Side-chain swaps in a nanobody against a DUF1433 protein

The target is a DUF1433 domain-containing protein from Bacillaceae.

Target sequence: MNQQTYDDETIQKAMETAESYLKNNYKDIQSVEFDDKDFTSPMGGFLVTGKINGTAKFSVSMDNNFRVGSLGRGHGFPEEKDECKDKTCDY

Starting nanobody, numbered sequentially rather than by an antibody scheme: QLQLVESGGGLVQAGGSMRLSCAASGSISVYFIGWHRQAPGKQRELVAAIFIRRTYYDDSVKGRFTISRDNTKNTVYLQMNSLKVEDTAVYYCARLRSITGDALYWGQGTQVTVSS

Backbone model:
């Protein structure tokens, strides 16, 4: 099947999108640190991982159009912003 | 914009090793970071760069220099082994536009002098 090859700028955009998603949808995101990993998915899209505020781990999945599909949250992750609980806030 | 502060330079004999550090004022994990050097009378040249797990090395240093980073310390390193007199230069840490792209900004530099 298809294998995706992504240039560095596209991978960086996925990382920036994950950061924007976290900051716009969650309270108290003071810092975002990305893991040193290949974030590309064998099936296409991205699984961007890291931690926020030096402590709480995250994993953000997104498609090739940079639309976030899911967020895995580690222990101690901040709460969603109140205005974003019914509908994902723009990112 | 990040502040980038280089350290670790100095005098070393040919054949020796030295590790440079580039401390950033904030998170660097999303950025392309690299080392340029400028020898007397020459233009700055890109020596090595890193983005995530991707690296670039100029042919003149490949196999002798290793770039790495520690995101928890917001620091990029340049390990320089088998140093030669021609490696003598001011070394600058820089944020790059891409893995081999132009520097967007850089630090004040650290002098490396390799004596015979």
């Amino acid at each position: 099947m298809n294998q995706q090859t992504y240039d560095d700028e596209t991978i960086q955009k996925a990382m920036e999108t994950a950061e924007s998603y976290l900051k716009n949808n969650y309270k108290d995101i003071q810092s975002v640190e990305f893991d040193d990993k290949d974030f590309t998915s064998p099936m296409g899209g991205f699984l961007v991982t890291g931690k926020i505020n030096g402590t709480a781990k995250f994993s953000v999945s997104m498609d090739n159009n940079f639309r976030v599909g899911s967020l895995g949250r580690g222990h101690g992750f901040p709460e969603e912003k109140d205005e974003c609980k019914d509908k994902t806030c723009d990112y | 914009q990040l502040q980038l502060v280089e350290s670790g330079g100095g005098l070393v004999q040919a054949g020796g090793s030295m590790r440079l550090s580039c401390a950033a004022s904030g998170s660097i994990s999303v950025y392309f970071i690299g080392w340029h050097r400028q020898a007397p009378g020459k233009q700055r040249e890109l020596v090595a760069a890193i983005f995530i797990r991707r690296t670039y090395y100029d042919d003149s240093v490949k196999g002798r220099f290793t770039i790495s980073r520690d995101n928890t310390k917001n620091t990029v390193y340049l390990q320089m082994n088998s140093l030669k007199v021609e490696d003598t230069a001011v070394y600058y840490c820089a944020r790059l536009r891409s893995i081999t792209g132009d520097a967007l900004y850089w630090g004040q530099g650290t002098q490396v002098t390799v004596s015979s």

All structures and binding changes here are computed predictions, not measurements.

1. Q: Binder Ile52, in CDR2, rests against target Met15, Asp36, Lys37 and Phe39. What does p.Ile52Leu do? A: Predicted binding is about the same, and the starting design remains the template. Leucine keeps only the Met15 contact, which suggests that isoleucine's packing against the target loop adds little.

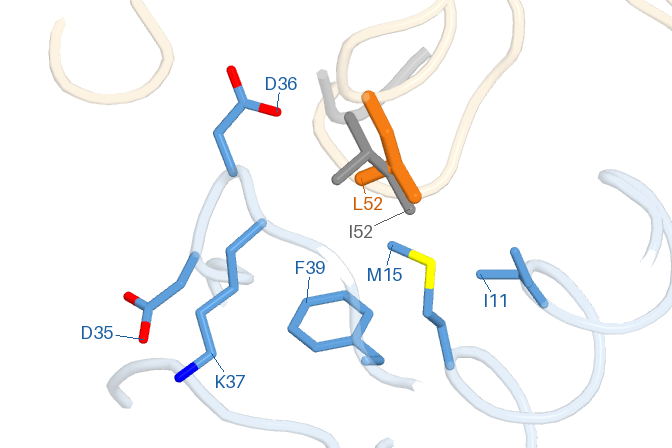
The p.Ile52Leu swap near target Met15, Asp36, Lys37 and Phe39, with the old side chain gray, the new one orange and target residues blue. Each close-up shows one of several predicted models, with close polar atoms joined by dashes; the text counts only contacts that most of the models share.

2. Q: Binder Arg54, in CDR2, forms a salt bridge with target Asp8 and a hydrogen bond to the backbone of target Tyr6. How does p.Arg54Gln fare? A: Predicted affinity decreases sharply. The variant cannot be placed reliably on the target. Glutamine may be a poor fit for Asp8, though this does not establish that a positive charge is required.

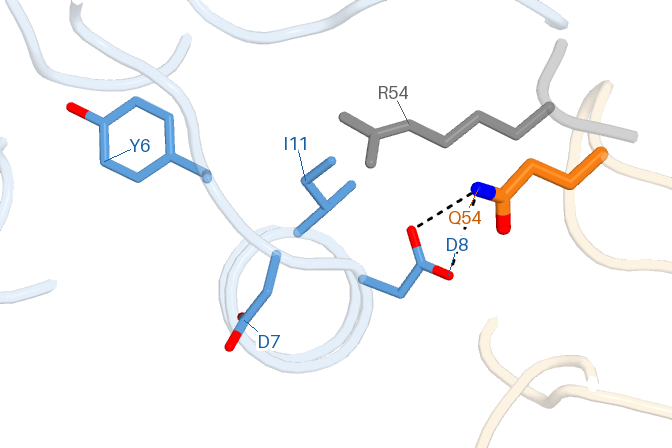
The p.Arg54Gln swap near target Tyr6 and Asp8.

3. Q: Binder Val30, in CDR1, touches target Met15 and Phe34, and its backbone hydrogen-bonds to Gln12. What follows from p.Val30Leu? A: The swap is expected to help, and it enters the template. Leucine keeps those contacts and reaches target Glu16, while binder Ile52 loses touch with target Phe39. The longer hydrophobic side chain probably covers more of the target helix.

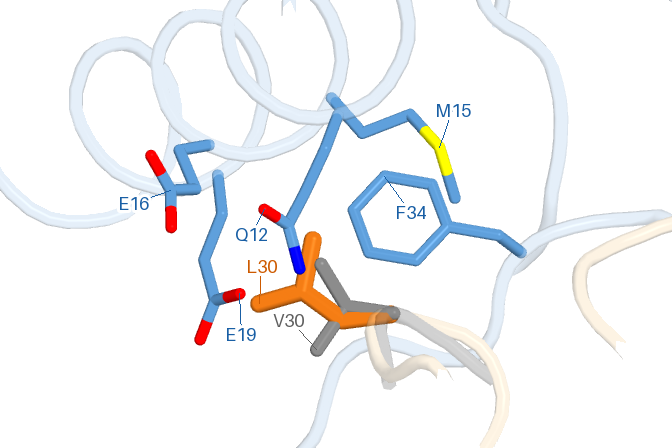
The p.Val30Leu swap near target Gln12, Met15, Glu16 and Phe34.

4. Q: Binder Leu30 contacts target Gln12, Met15, Glu16 and Phe34, while Phe51 in CDR2 lies on target Asp8, Ile11, Gln12 and Met15. What about p.Leu30Ile with p.Phe51Leu? A: Predicted binding is much weaker. Ile30 keeps the same partners, but Leu51 reaches only Asp8. The nanobody shifts: its Arg53 gains target Tyr6, Asp8 and Ile11, while its Ser29 and Arg69 lose their bonds to target Phe34 and Asp36. Losing the ring is a plausible cause, though neither swap is tested alone.

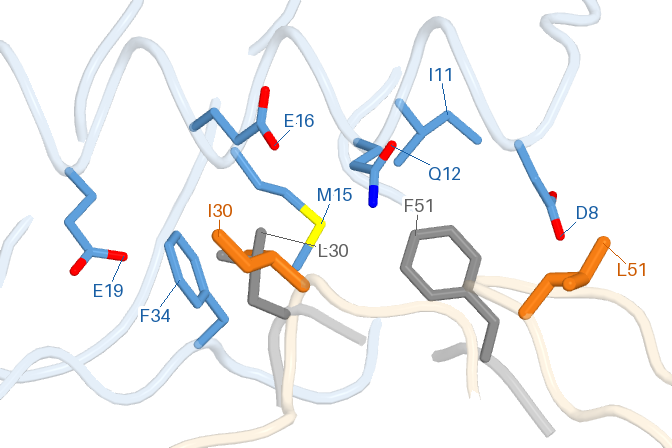
The p.Leu30Ile and p.Phe51Leu swaps near target Asp8, Ile11, Gln12 and Met15.

5. Q: In the template, binder Ile52 now touches only target Met15. What happens with p.Ile52Asn? A: Predicted affinity increases, and Asn52 is carried forward. It hydrogen-bonds to the backbone of target Lys37, and binder Ser27 picks up a bond to the backbone of target Val32. An amide likely suits the exposed polar backbone of the target loop.

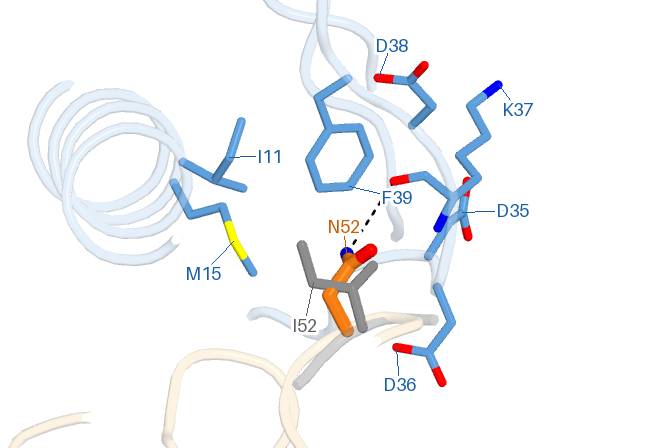
The p.Ile52Asn swap near target Met15, Asp36 and Lys37.

6. Q: Binder Ile99, in CDR3, only grazes target Asp8. What is the effect of p.Ile99Thr? A: It is predicted to impair binding severely. Threonine grazes Asp8 too, so the local contacts do not explain the result. The effect may be indirect, since binder Ser27 loses its bond to target Val32 and binder Asn71 loses target Glu33 and Asp36.

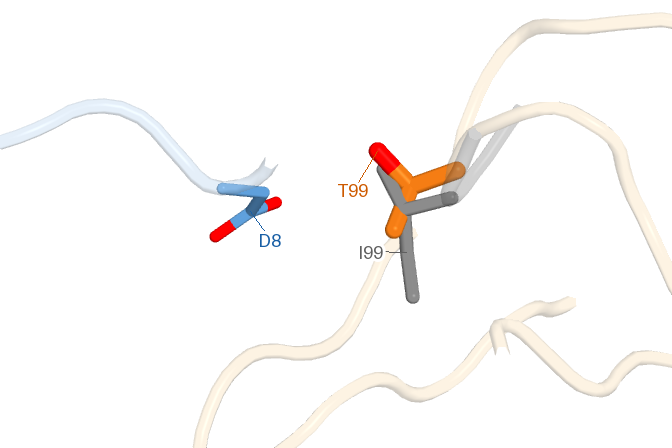
The p.Ile99Thr swap near target Asp8.

7. Q: Binder Phe32, in CDR1, lies against Asp8 and Gln12 of the target helix. How does p.Phe32Gln compare? A: It is computed to be highly unfavorable. Glutamine scarcely reaches either residue, although the backbone of binder Thr72 gains a hydrogen bond to target Glu33. A flexible polar chain probably cannot replace the ring's flat packing surface.

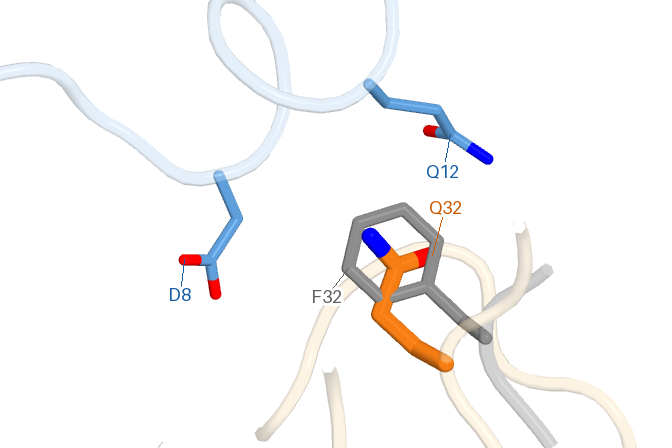
The p.Phe32Gln swap near target Asp8 and Gln12.

8. Q: Binder Tyr31 in CDR1 and Ser98 in CDR3 lightly brush target Gln12 and Glu9, respectively. What do p.Tyr31Glu and p.Ser98Lys do together? A: The pair is expected to hurt badly, and no dependable pose emerges. Glu31 might be repelled by the acidic target helix, or Lys98 might not fit, but their effects cannot be separated.

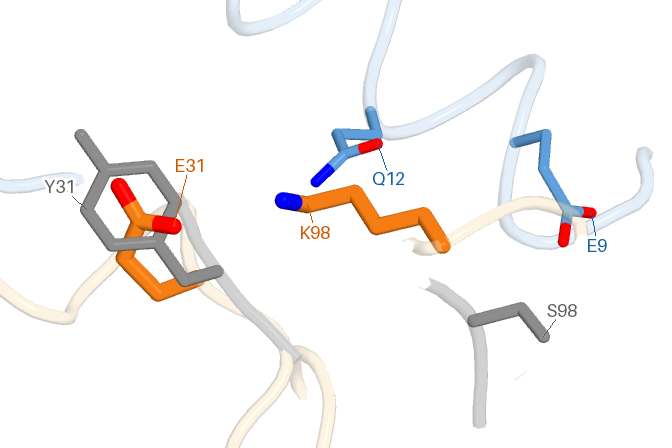
The p.Tyr31Glu and p.Ser98Lys swaps, laid onto the template's pose, near target Glu9 and Gln12.

9. Q: Binder Phe51 sits against target Asp8, Ile11, Gln12 and Met15. What comes of adding a hydroxyl with p.Phe51Tyr? A: Predicted affinity decreases steeply. The modelled complex is too uncertain to read contacts from. The hydroxyl may crowd the helix or end up without a partner beside hydrophobic Ile11 and Met15.

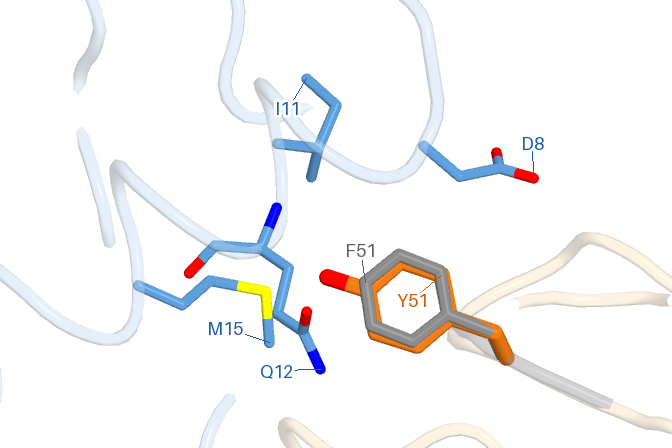
The p.Phe51Tyr swap, laid onto the template's pose, near target Asp8, Ile11, Gln12 and Met15.

10. Q: Binder Phe32 covers target Asp8 and Gln12. Where does p.Phe32Ser lead? A: Predicted binding is far weaker. Serine only skims Gln12. Binder Ile99 gains packing against Asp8, but binder Ser27, Leu30 and Arg53 lose contacts with target Val32, Gln12 and Asp38, respectively. Removing the ring seems to loosen the wider interface.

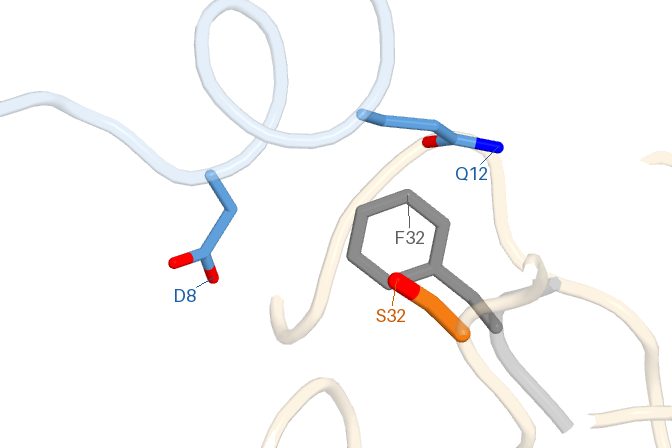
The p.Phe32Ser swap near target Asp8 and Gln12.

11. Q: Binder Asn52 hydrogen-bonds to the backbone of target Lys37. What does p.Asn52Trp bring? A: Predicted affinity is essentially unchanged, so the template keeps Asn52. Tryptophan retains that bond and spreads over target Ile11, Met15 and Asp36 through Phe39, while binder Arg53 gains a bond to the Asp36 backbone. There appears to be room for bulk here, but little reward for extra packing.

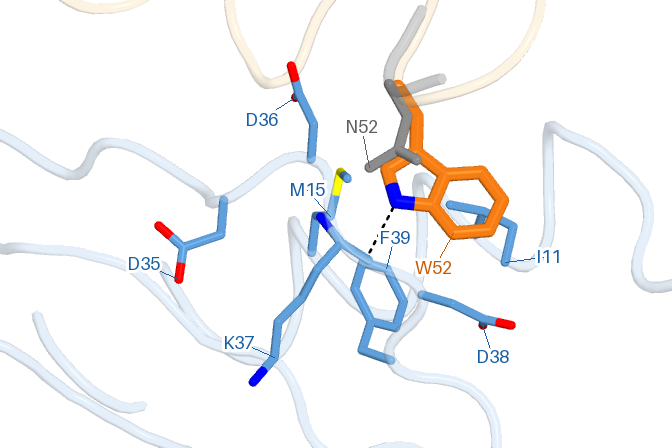
The p.Asn52Trp swap near target Ile11, Met15 and Asp36 through Phe39.

12. Q: Binder Phe32 and Phe51 both touch target Asp8 and Gln12, and Phe51 also meets Ile11 and Met15. How do p.Phe32Asn and p.Phe51Glu fare together? A: They are computed to be strongly unfavorable, with no trustworthy pose. Both rings are gone and a negative charge would sit near Asp8, and either factor could contribute.

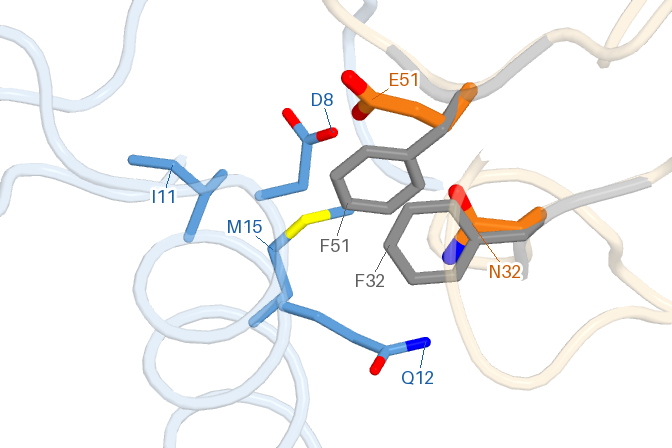
The p.Phe32Asn and p.Phe51Glu swaps, laid onto the template's pose, near target Asp8, Ile11, Gln12 and Met15.

13. Q: What if binder Phe32, resting on target Asp8 and Gln12, stays aromatic through p.Phe32Tyr? A: The swap is predicted to impair binding greatly. The nanobody's placement becomes uncertain. A ring alone is apparently not enough, perhaps because this spot has no room for a hydroxyl.

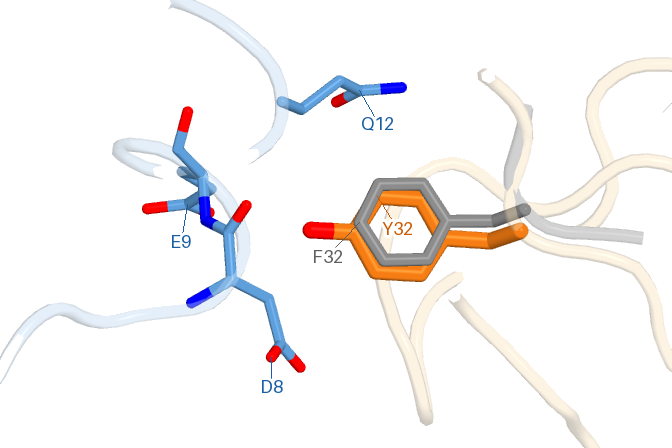
The p.Phe32Tyr swap near target Asp8, Glu9 and Gln12.

14. Q: Binder Arg54 lies against target Asp8 in a salt bridge, and binder Ile99 just brushes the same residue. What results from p.Arg54Asn with p.Ile99Leu? A: Predicted binding is stronger, and both swaps join the template. Asn54 hydrogen-bonds to Asp8, while Leu99 remains at the fringe. The short amide may meet Asp8 better than glutamine can, but Leu99 could also account for the gain.

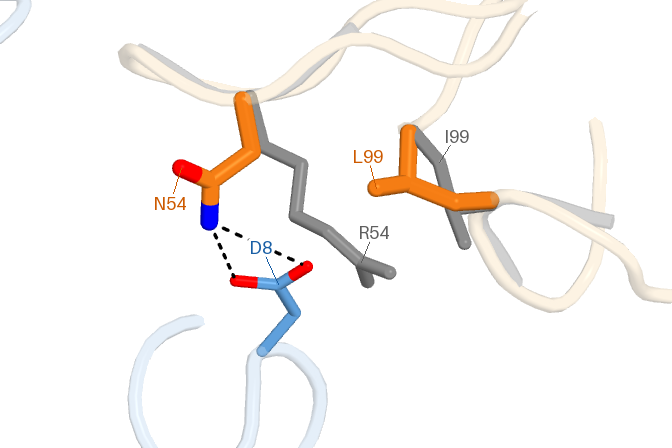
The p.Arg54Asn and p.Ile99Leu swaps near target Asp8.

15. Q: In this template, binder Phe32 still contacts target Asp8 and Gln12. What does p.Phe32Trp do? A: It is expected to hurt considerably, and the variant has no reliable pose. The double ring is probably too large. Together with the glutamine, serine and tyrosine variants, this suggests a space closely matched to phenylalanine.

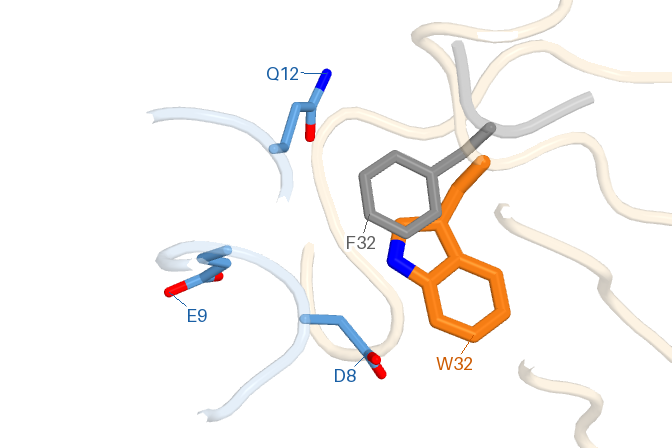
The p.Phe32Trp swap near target Asp8, Glu9 and Gln12.

16. Q: Binder Leu30 nestles against target Met15, Glu16 and Phe34, with its backbone bonded to Gln12. How does p.Leu30Asp turn out? A: Predicted affinity decreases by a wide margin, and the template keeps leucine. No new contacts can be assigned with confidence. Aspartate likely gives up hydrophobic packing while bringing a like charge close to Glu16.

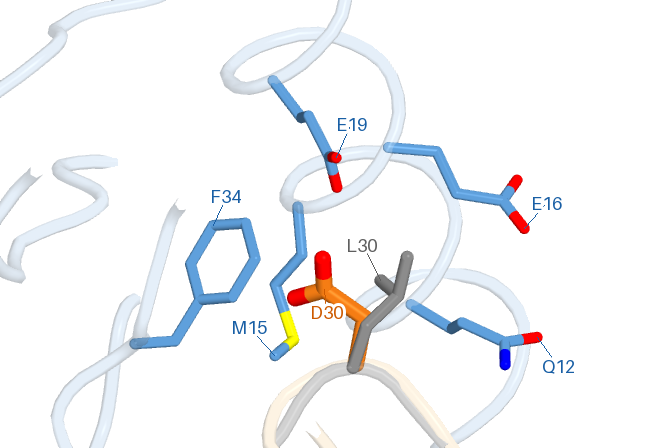
The p.Leu30Asp swap, laid onto the template's pose, near target Met15, Glu16, Glu19 and Phe34.

The best design is the template from trial 14, carrying p.Val30Leu, p.Ile52Asn, p.Arg54Asn and p.Ile99Leu. Its predicted binding is far stronger than that of the starting design, and its interface is modelled with confidence.

Final sequence: QLQLVESGGGLVQAGGSMRLSCAASGSISLYFIGWHRQAPGKQRELVAAIFNRNTYYDDSVKGRFTISRDNTKNTVYLQMNSLKVEDTAVYYCARLRSLTGDALYWGQGTQVTVSS

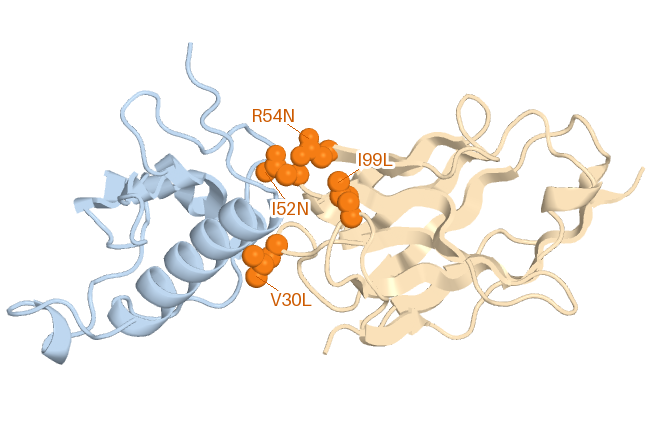
The whole final complex, with the target pale blue, the binder pale orange and side chains that differ from the start as orange spheres.

What does this target want from a binder? Along its helix from Asp8 to Glu16, the predictions favor closely fitted hydrophobic side chains: leucine at binder position 30 and phenylalanine at 32 and 51. At 52 they favor a hydrogen-bond donor for the backbone of target Lys37, where asparagine does as well as tryptophan. Beside target Asp8 they favor Asn54 and Leu99, judged only as a pair.

The best design also holds the target's strand and acidic loop through binder Ser27, Ser29, Arg53, Arg69 and Asn71, though no swap tests these. The predictions argue against aspartate at 30, smaller polar residues or larger rings at 32, tyrosine at 51, glutamine at 54 and threonine at 99. They also disfavor the pairs Ile30 with Leu51, Glu31 with Lys98, and Asn32 with Glu51.